Shaping a minibinder for the conjugal transfer protein TraC

How can a small protein grip a surface where oily and charged groups sit side by side? This site on bacterial TraC mixes an exposed tryptophan and methionines with serines, aspartates and arginines, mostly on helices. A binder has to cover the greasy parts without stranding polar groups away from water. Every structure and outcome described here is computed, not measured.

Target sequence: MNAYEQKQQNRRERFESRAEKAEQASTAAWEASRRAVDGIVMGQPILVGHHSESRHRGALARSDRAMRKSCEESDKAKHYAEKAAAVGTGGISSDDPDALDKLRAELATVEANQERMKAANKAIRAGKTPDKQIPALVALGFSEAAAQQAIAPDFAGRVGFPSYALTNNNANAARIKKRIQELEQRRAREAVELDGNGYRYREDTEENRVMFEFDGKPAENARAVLKRHAFKWSPLRGAWVRQLTNSGIYAGKCVRAELDKLASE

Starting binder, 84 residues: SRLKRLLEMAKRLINRIKTEYGPEVAREISAAMQAAINSPDSARGFRELYRVLREHGIDGITAFRVIGVAMFLAEFFKEEAKKQ

Predicted structure:
Amino acid sequence: MNAYEQKQQNRRERFESRAEKAEQASTAAWEASRRAVDGIVMGQPILVGHHSESRHRGALARSDRAMRKSCEESDKAKHYAEKAAAVGTGGISSDDPDALDKLRAELATVEANQERMKAANKAIRAGKTPDKQIPALVALGFSEAAAQQAIAPDFAGRVGFPSYALTNNNANAARIKKRIQELEQRRAREAVELDGNGYRYREDTEENRVMFEFDGKPAENARAVLKRHAFKWSPLRGAWVRQLTNSGIYAGKCVRAELDKLASE
Amino acid sequence: SRLKRLLEMAKRLINRIKTEYGPEVAREISAAMQAAINSPDSARGFRELYRVLREHGIDGITAFRVIGVAMFLAEFFKEEAKKQ
């Protein structure tokens, strides 16, 4: 499991924990509603001015608040459970080390779908009648039900895959190709290692990090520079790190300039 | 018996709901009461009963009594099941 996948798992677990807490709160509120009812004599009317009126209205209010709280916490539990289930269902992140493999697989699927739609439309034109169209579509891998649907006329009498479906799918393929190219260019960037005044600077293309390393704990003023530029201490790496992005590289340049200035003063 | 009194109280509450809110509402509340009483998950069953009462705008006193009678009936049947 890579670090990105571990971060996704940690987020899922946090939502699951929140869902569990909300469910416990819902149950506690339900128990409070039971206690509110348990203290009332059943069947006694609420009489205006009667000595028990305040106690009955108090019990009613407590029961209503408790039941409402129970419902609200139950809805919250469902909300967080749904959020936990949705973790990792978004698009492929550029920070995922496996992003290129995942994007290439997605592109292959989209391109295969494009060829399938083109082949289906060609078979439909060549077949002319369902007796020839259906077998040709099944030979292309369509189920019999999908083949029947593909030759069914739409509201305008059109059959097969409309031109906008092919155009939209091609646009999707082009978008994925561009994203792959951008990631390949980023990963082809050369690793950088520089020695500065009291620090080592690295642009680590394999870990996708900009890093500052020190011999021991840097002084408070140096730590302030790092924190101001959004670098965070990584005990695992023994370094102050930030994502290897254009903004991270620029921040690294700024930090190097400031640290070198501090060292000359 | 305690059961007979609780069932009579439930019948009177449902008849009052029928008179004031109509027979369809009374049927829905009666079904929700039975579902809550028989639910293996009391908290879920009673949350659903509360939601149905709120949805139909049942007045607070009547709703409180419906929930209370249903809670006592659910408790009674749980205690009787333990004695078997």

The binder meets the target mainly through its third and fourth helices. Each round tries one edit on the current lead, the best design so far.

Round 1. Is this binder improved by Ala43Tyr? Prediction: it appears not; little changes. In helix 3, alanine touches the target's Trp30. Tyrosine keeps that contact, reaches Thr27 and hydrogen-bonds to Glu31, yet the larger footprint brings no clear benefit. The starting design remains the lead.

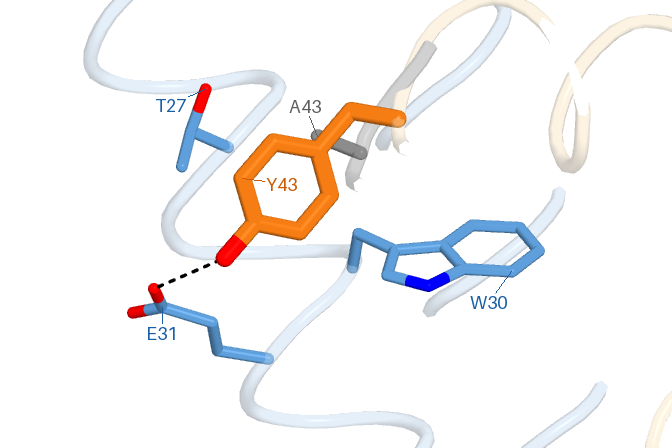
Ala43Tyr beside target Thr27, Trp30 and Glu31, with the old side chain gray, the new one orange and target residues blue. Throughout, dashed lines are the polar contacts of just the one model drawn; the text counts only contacts that most of the models share.

Round 2. Would Tyr50Gln make the binder better? Prediction: probably not; it looks far worse. This helix 3 tyrosine hydrogen-bonds to the target's Asp64 and lies against Met67, Arg68 and Cys71. With glutamine, the binder cannot be placed reliably. Glutamine can also hydrogen-bond, so the ring's reach and broad face are probably what is missed. Tyr50 stays.

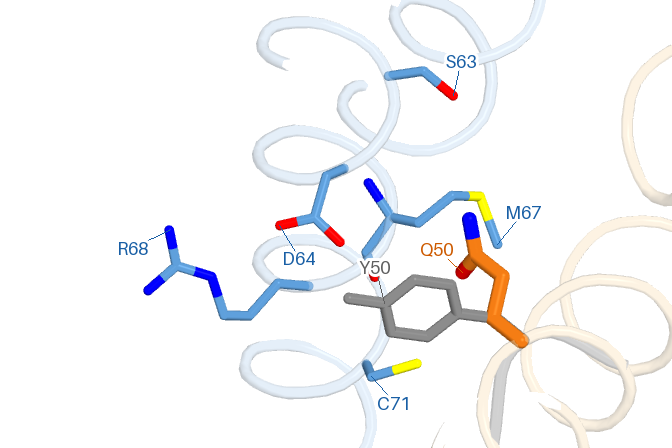
Tyr50Gln laid onto the earlier pose, with target Asp64, Met67, Arg68 and Cys71.

Round 3. Does Phe46His give better affinity than the current lead has? Prediction: yes, better affinity. Phenylalanine, in helix 3, rests against the target's Trp30. Histidine keeps that contact, adds a hydrogen bond to Trp30 and touches Met67. A flat ring with polar nitrogens seems to suit tryptophan, which is itself both aromatic and able to hydrogen-bond. This variant becomes the current lead.

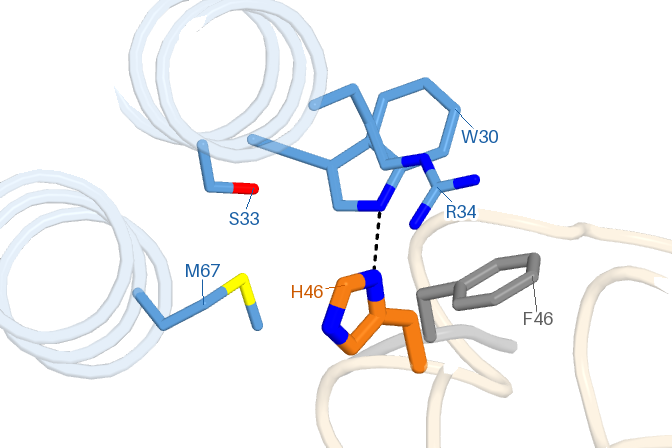
Phe46His among target Trp30, Ser33, Arg34 and Met67.

Round 4. Is the binder improved by Gly68Lys? Prediction: it appears not; it fares about the same. The helix 4 glycine only grazes Met42 in a target loop. Lysine makes fuller contact with that methionine, to no evident advantage, and is not kept.

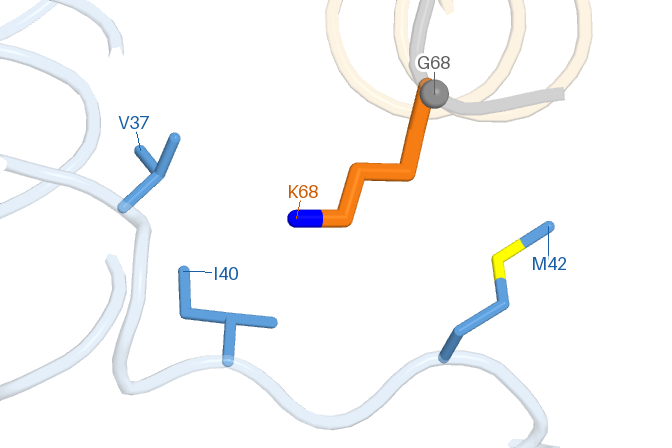
Gly68Lys near target Val37, Ile40 and Met42.

Round 5. Would Arg47Met make the binder better? Prediction: probably not; it looks worse. From helix 3, arginine hydrogen-bonds to the target's Ser26 and runs along Met67, Ser70, Cys71 and Ser74. Methionine covers much of that stretch and touches Trp30, but loses the bond to Ser26. The binder's His46 also loses its bond to Trp30, and a new salt bridge from binder Arg44 to target Glu23 does not compensate. Arginine's polar, charged tip seems to matter, and it stays.

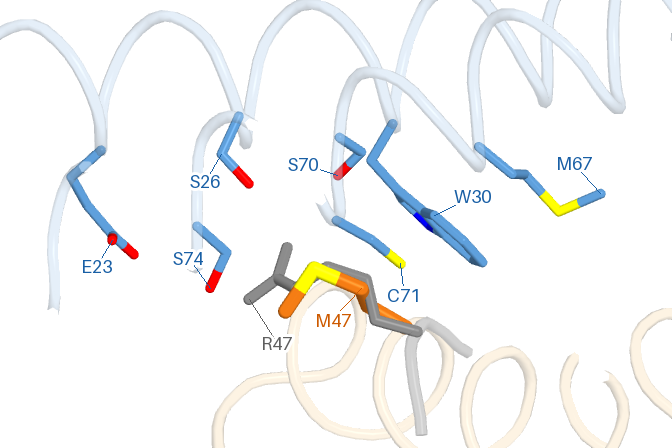
Arg47Met with target Ser26, Trp30, Met67, Ser70, Cys71 and Ser74.

Round 6. Does Arg47Ser raise affinity over the current lead? Prediction: no, far poorer affinity. Arginine's contacts give way to a complex with no dependable arrangement. Serine is polar but probably too short to span the surface from the target's Ser26 to Cys71, much of which methionine could still cover. The edit is dropped.

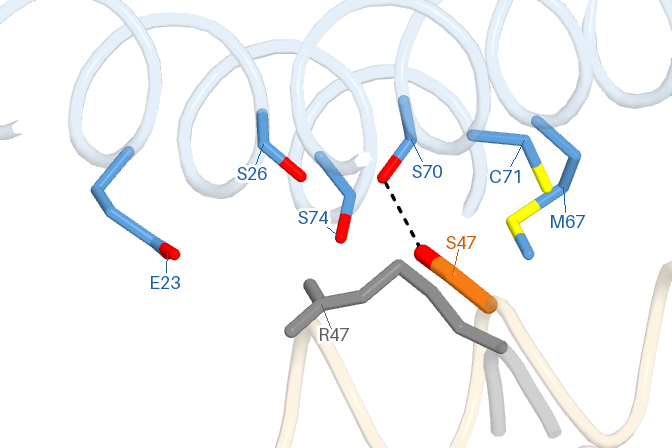
Arg47Ser with target Ser26, Met67, Ser70, Cys71 and Ser74.

Round 7. Is the binder improved by Tyr50Arg? Prediction: it appears not; binding worsens sharply. Tyrosine bonds to the target's Asp64 and covers Met67, Arg68 and Cys71, whereas the arginine variant has no trustworthy placement. Arginine might pair with Asp64, but would bring positive charge near Arg68. Like glutamine, it lacks an aromatic ring, the likelier shared cause. Tyr50 stays.

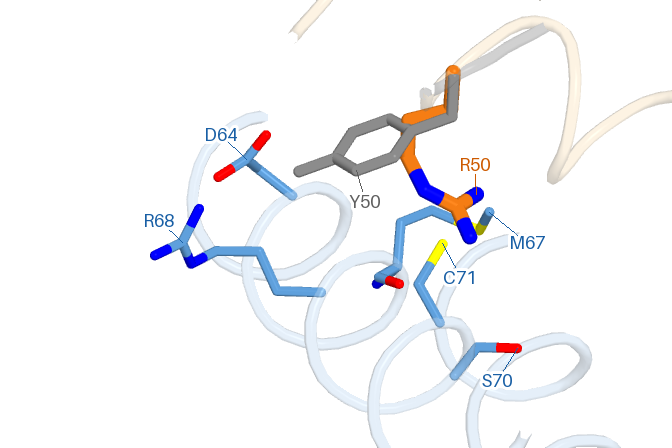
Tyr50Arg laid onto the earlier pose, with target Asp64, Met67, Arg68 and Cys71.

Round 8. Would His46Ile make the binder better? Prediction: probably not; it looks much worse. Isoleucine still touches the target's Trp30 but gives up the hydrogen bond and the contact with Met67. The binder's Ser42 also leaves Trp30. Taken with phenylalanine, this suggests that greasy contact alone serves less well here than a polar ring. His46 stays.

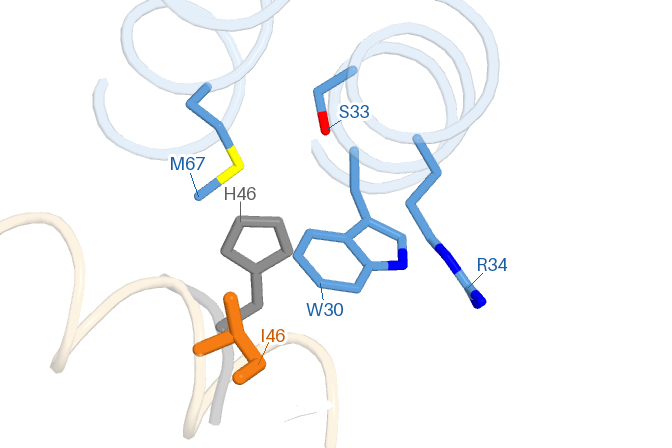
His46Ile among target Trp30, Ser33, Arg34 and Met67.

Round 9. Does Phe64Met give better affinity than the current lead has? Prediction: yes, better affinity. In helix 4, phenylalanine contacts the target's Val37, Ile40 and Leu60. Methionine lies instead along the target's Ser63, Asp64 and Met67, while the binder's Ile61 and Arg65 take up Leu60. Binder His46 and Arg47 lose touch with Met67. A slim, flexible chain may fit this helical surface more easily than a rigid ring does. The variant, carrying His46 and Met64, becomes the current lead.

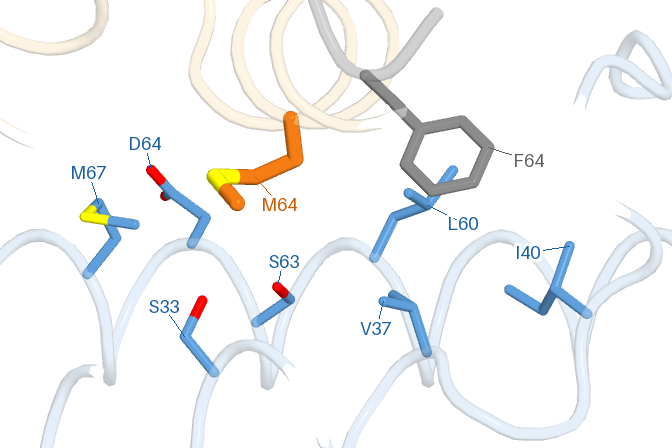
Phe64Met with target Val37, Ile40, Leu60, Ser63, Asp64 and Met67.

Round 10. Is the binder improved by Arg12Ala? Prediction: it appears not; there is little difference. Neither side chain at this helix 1 position makes lasting contact with the target, which probably explains why the charge can go at no apparent cost. The lead stands.

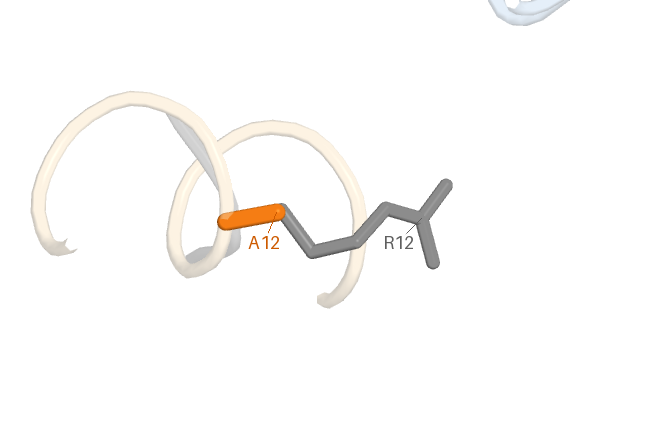
Arg12Ala, with no target residue close enough to be drawn.

Round 11. Would Glu75Asp make the binder better? Prediction: probably not; it looks unchanged. This shortens an acidic side chain in helix 4 while keeping its charge. Neither version engages the target consistently, and the edit is set aside.

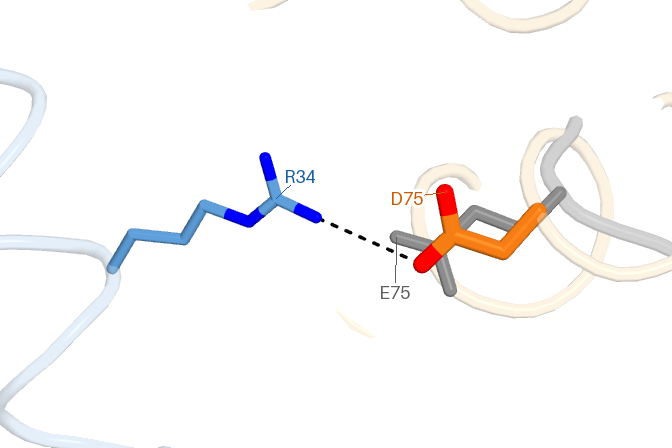
Glu75Asp near target Arg34.

Round 12. Does Met9Gln raise affinity over the current lead? Prediction: no, about equal affinity. From helix 1, methionine just brushes Pro45 in the target's loop. Glutamine sits against it more fully, and binder Met71 picks up target Met42. These contacts seem too peripheral to matter, and the lead stands.

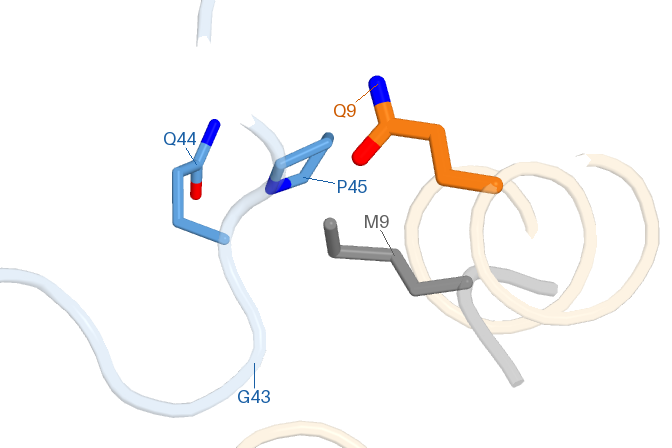
Met9Gln beside target Gly43, Gln44 and Pro45.

Round 13. Is the binder improved by Gly68Ala? Prediction: it appears not; the result is much the same. In the current lead, this glycine has no persistent partner on the target. Alanine's methyl group meets the target's Val37 and the binder shifts position. As with lysine, added contact here brings no clear gain, so Gly68 stays.

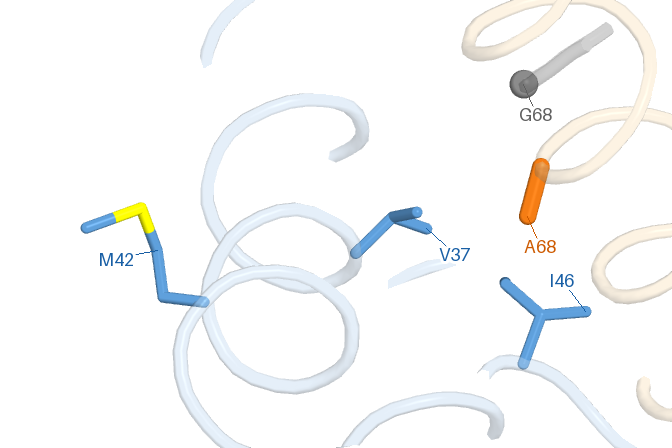
Gly68Ala near target Val37, Met42 and Ile46.

Round 14. Would Ser42Pro make the binder better? Prediction: probably not; it looks about the same. Both residues touch the target's Trp30 from helix 3. Proline often disrupts helices but is commonly tolerated in their first turn, which may apply here. The edit is not kept.

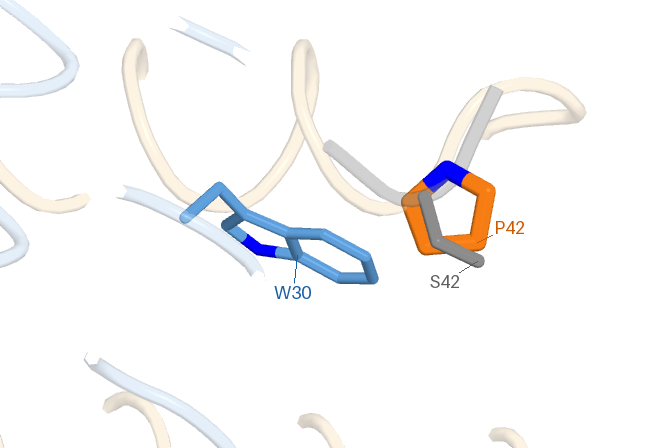
Ser42Pro beside target Trp30.

Round 15. Does Arg47Glu give better affinity than the current lead has? Prediction: no, poorer affinity. Arginine now hydrogen-bonds to the target's Ser26 and Ser70 and lies along Cys71 and Ser74. Glutamate bonds to all of these serines and touches Met67 and Cys71, but binder His46 again loses its bond to Trp30. Hydrogen bonds at position 47 thus seem insufficient. Methionine, serine and glutamate all lack arginine's full reach and its positive charge, which could suit the target's nearby Glu23 and Asp75. Arg47 stays.

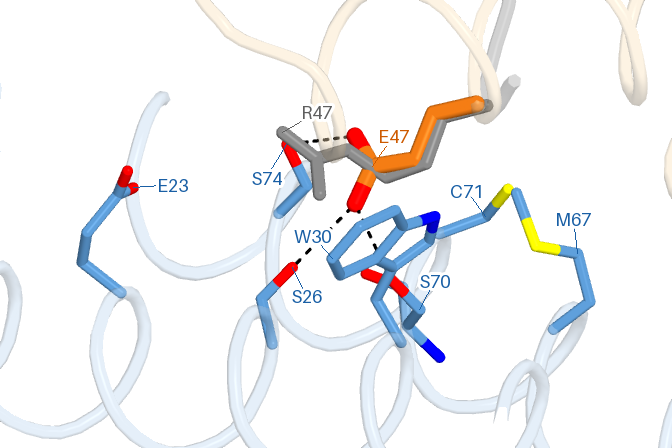
Arg47Glu with target Glu23, Ser26, Trp30, Met67, Ser70, Cys71 and Ser74.

The best design overall comes from round 9. It carries Phe46His and Phe64Met and is predicted to be far better than the start, with a confidently modelled interface.

Final binder: SRLKRLLEMAKRLINRIKTEYGPEVAREISAAMQAAINSPDSARGHRELYRVLREHGIDGITAMRVIGVAMFLAEFFKEEAKKQ

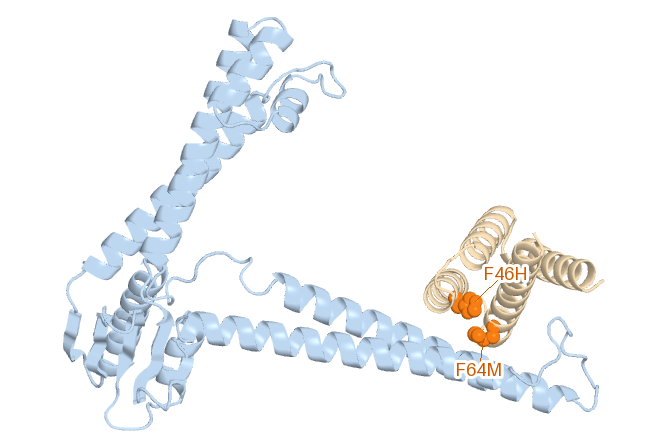
The whole final complex, with the target pale blue, the binder pale orange and the side chains that differ from the start as orange spheres.

What does this target want from a binder? The predictions favor an interface anchored on helix 3. Position 46 does best with a polar ring, histidine, that both touches and hydrogen-bonds to the target's Trp30. Position 47 favors long, positively charged arginine across the target's serines and Cys71. Position 50 favors tyrosine, with its ring over the target's Met67, Arg68 and Cys71 and its hydroxyl available to Asp64. On helix 4, position 64 favors flexible methionine over phenylalanine. The binder's Arg51 and Arg54 form modelled salt bridges to the target's Asp75 and Asp64, although Arg54 also sits near the like-charged Arg68, and neither was tested by an edit.

The predictions argue against removing the ring at 46 or 50, and against a short, purely greasy or acidic side chain at 47. The edits tried at binder positions 9, 12, 42, 43, 68 and 75 make little computed difference, even when they add contacts, so matching the chemistry at the core appears to count for more than enlarging the rim.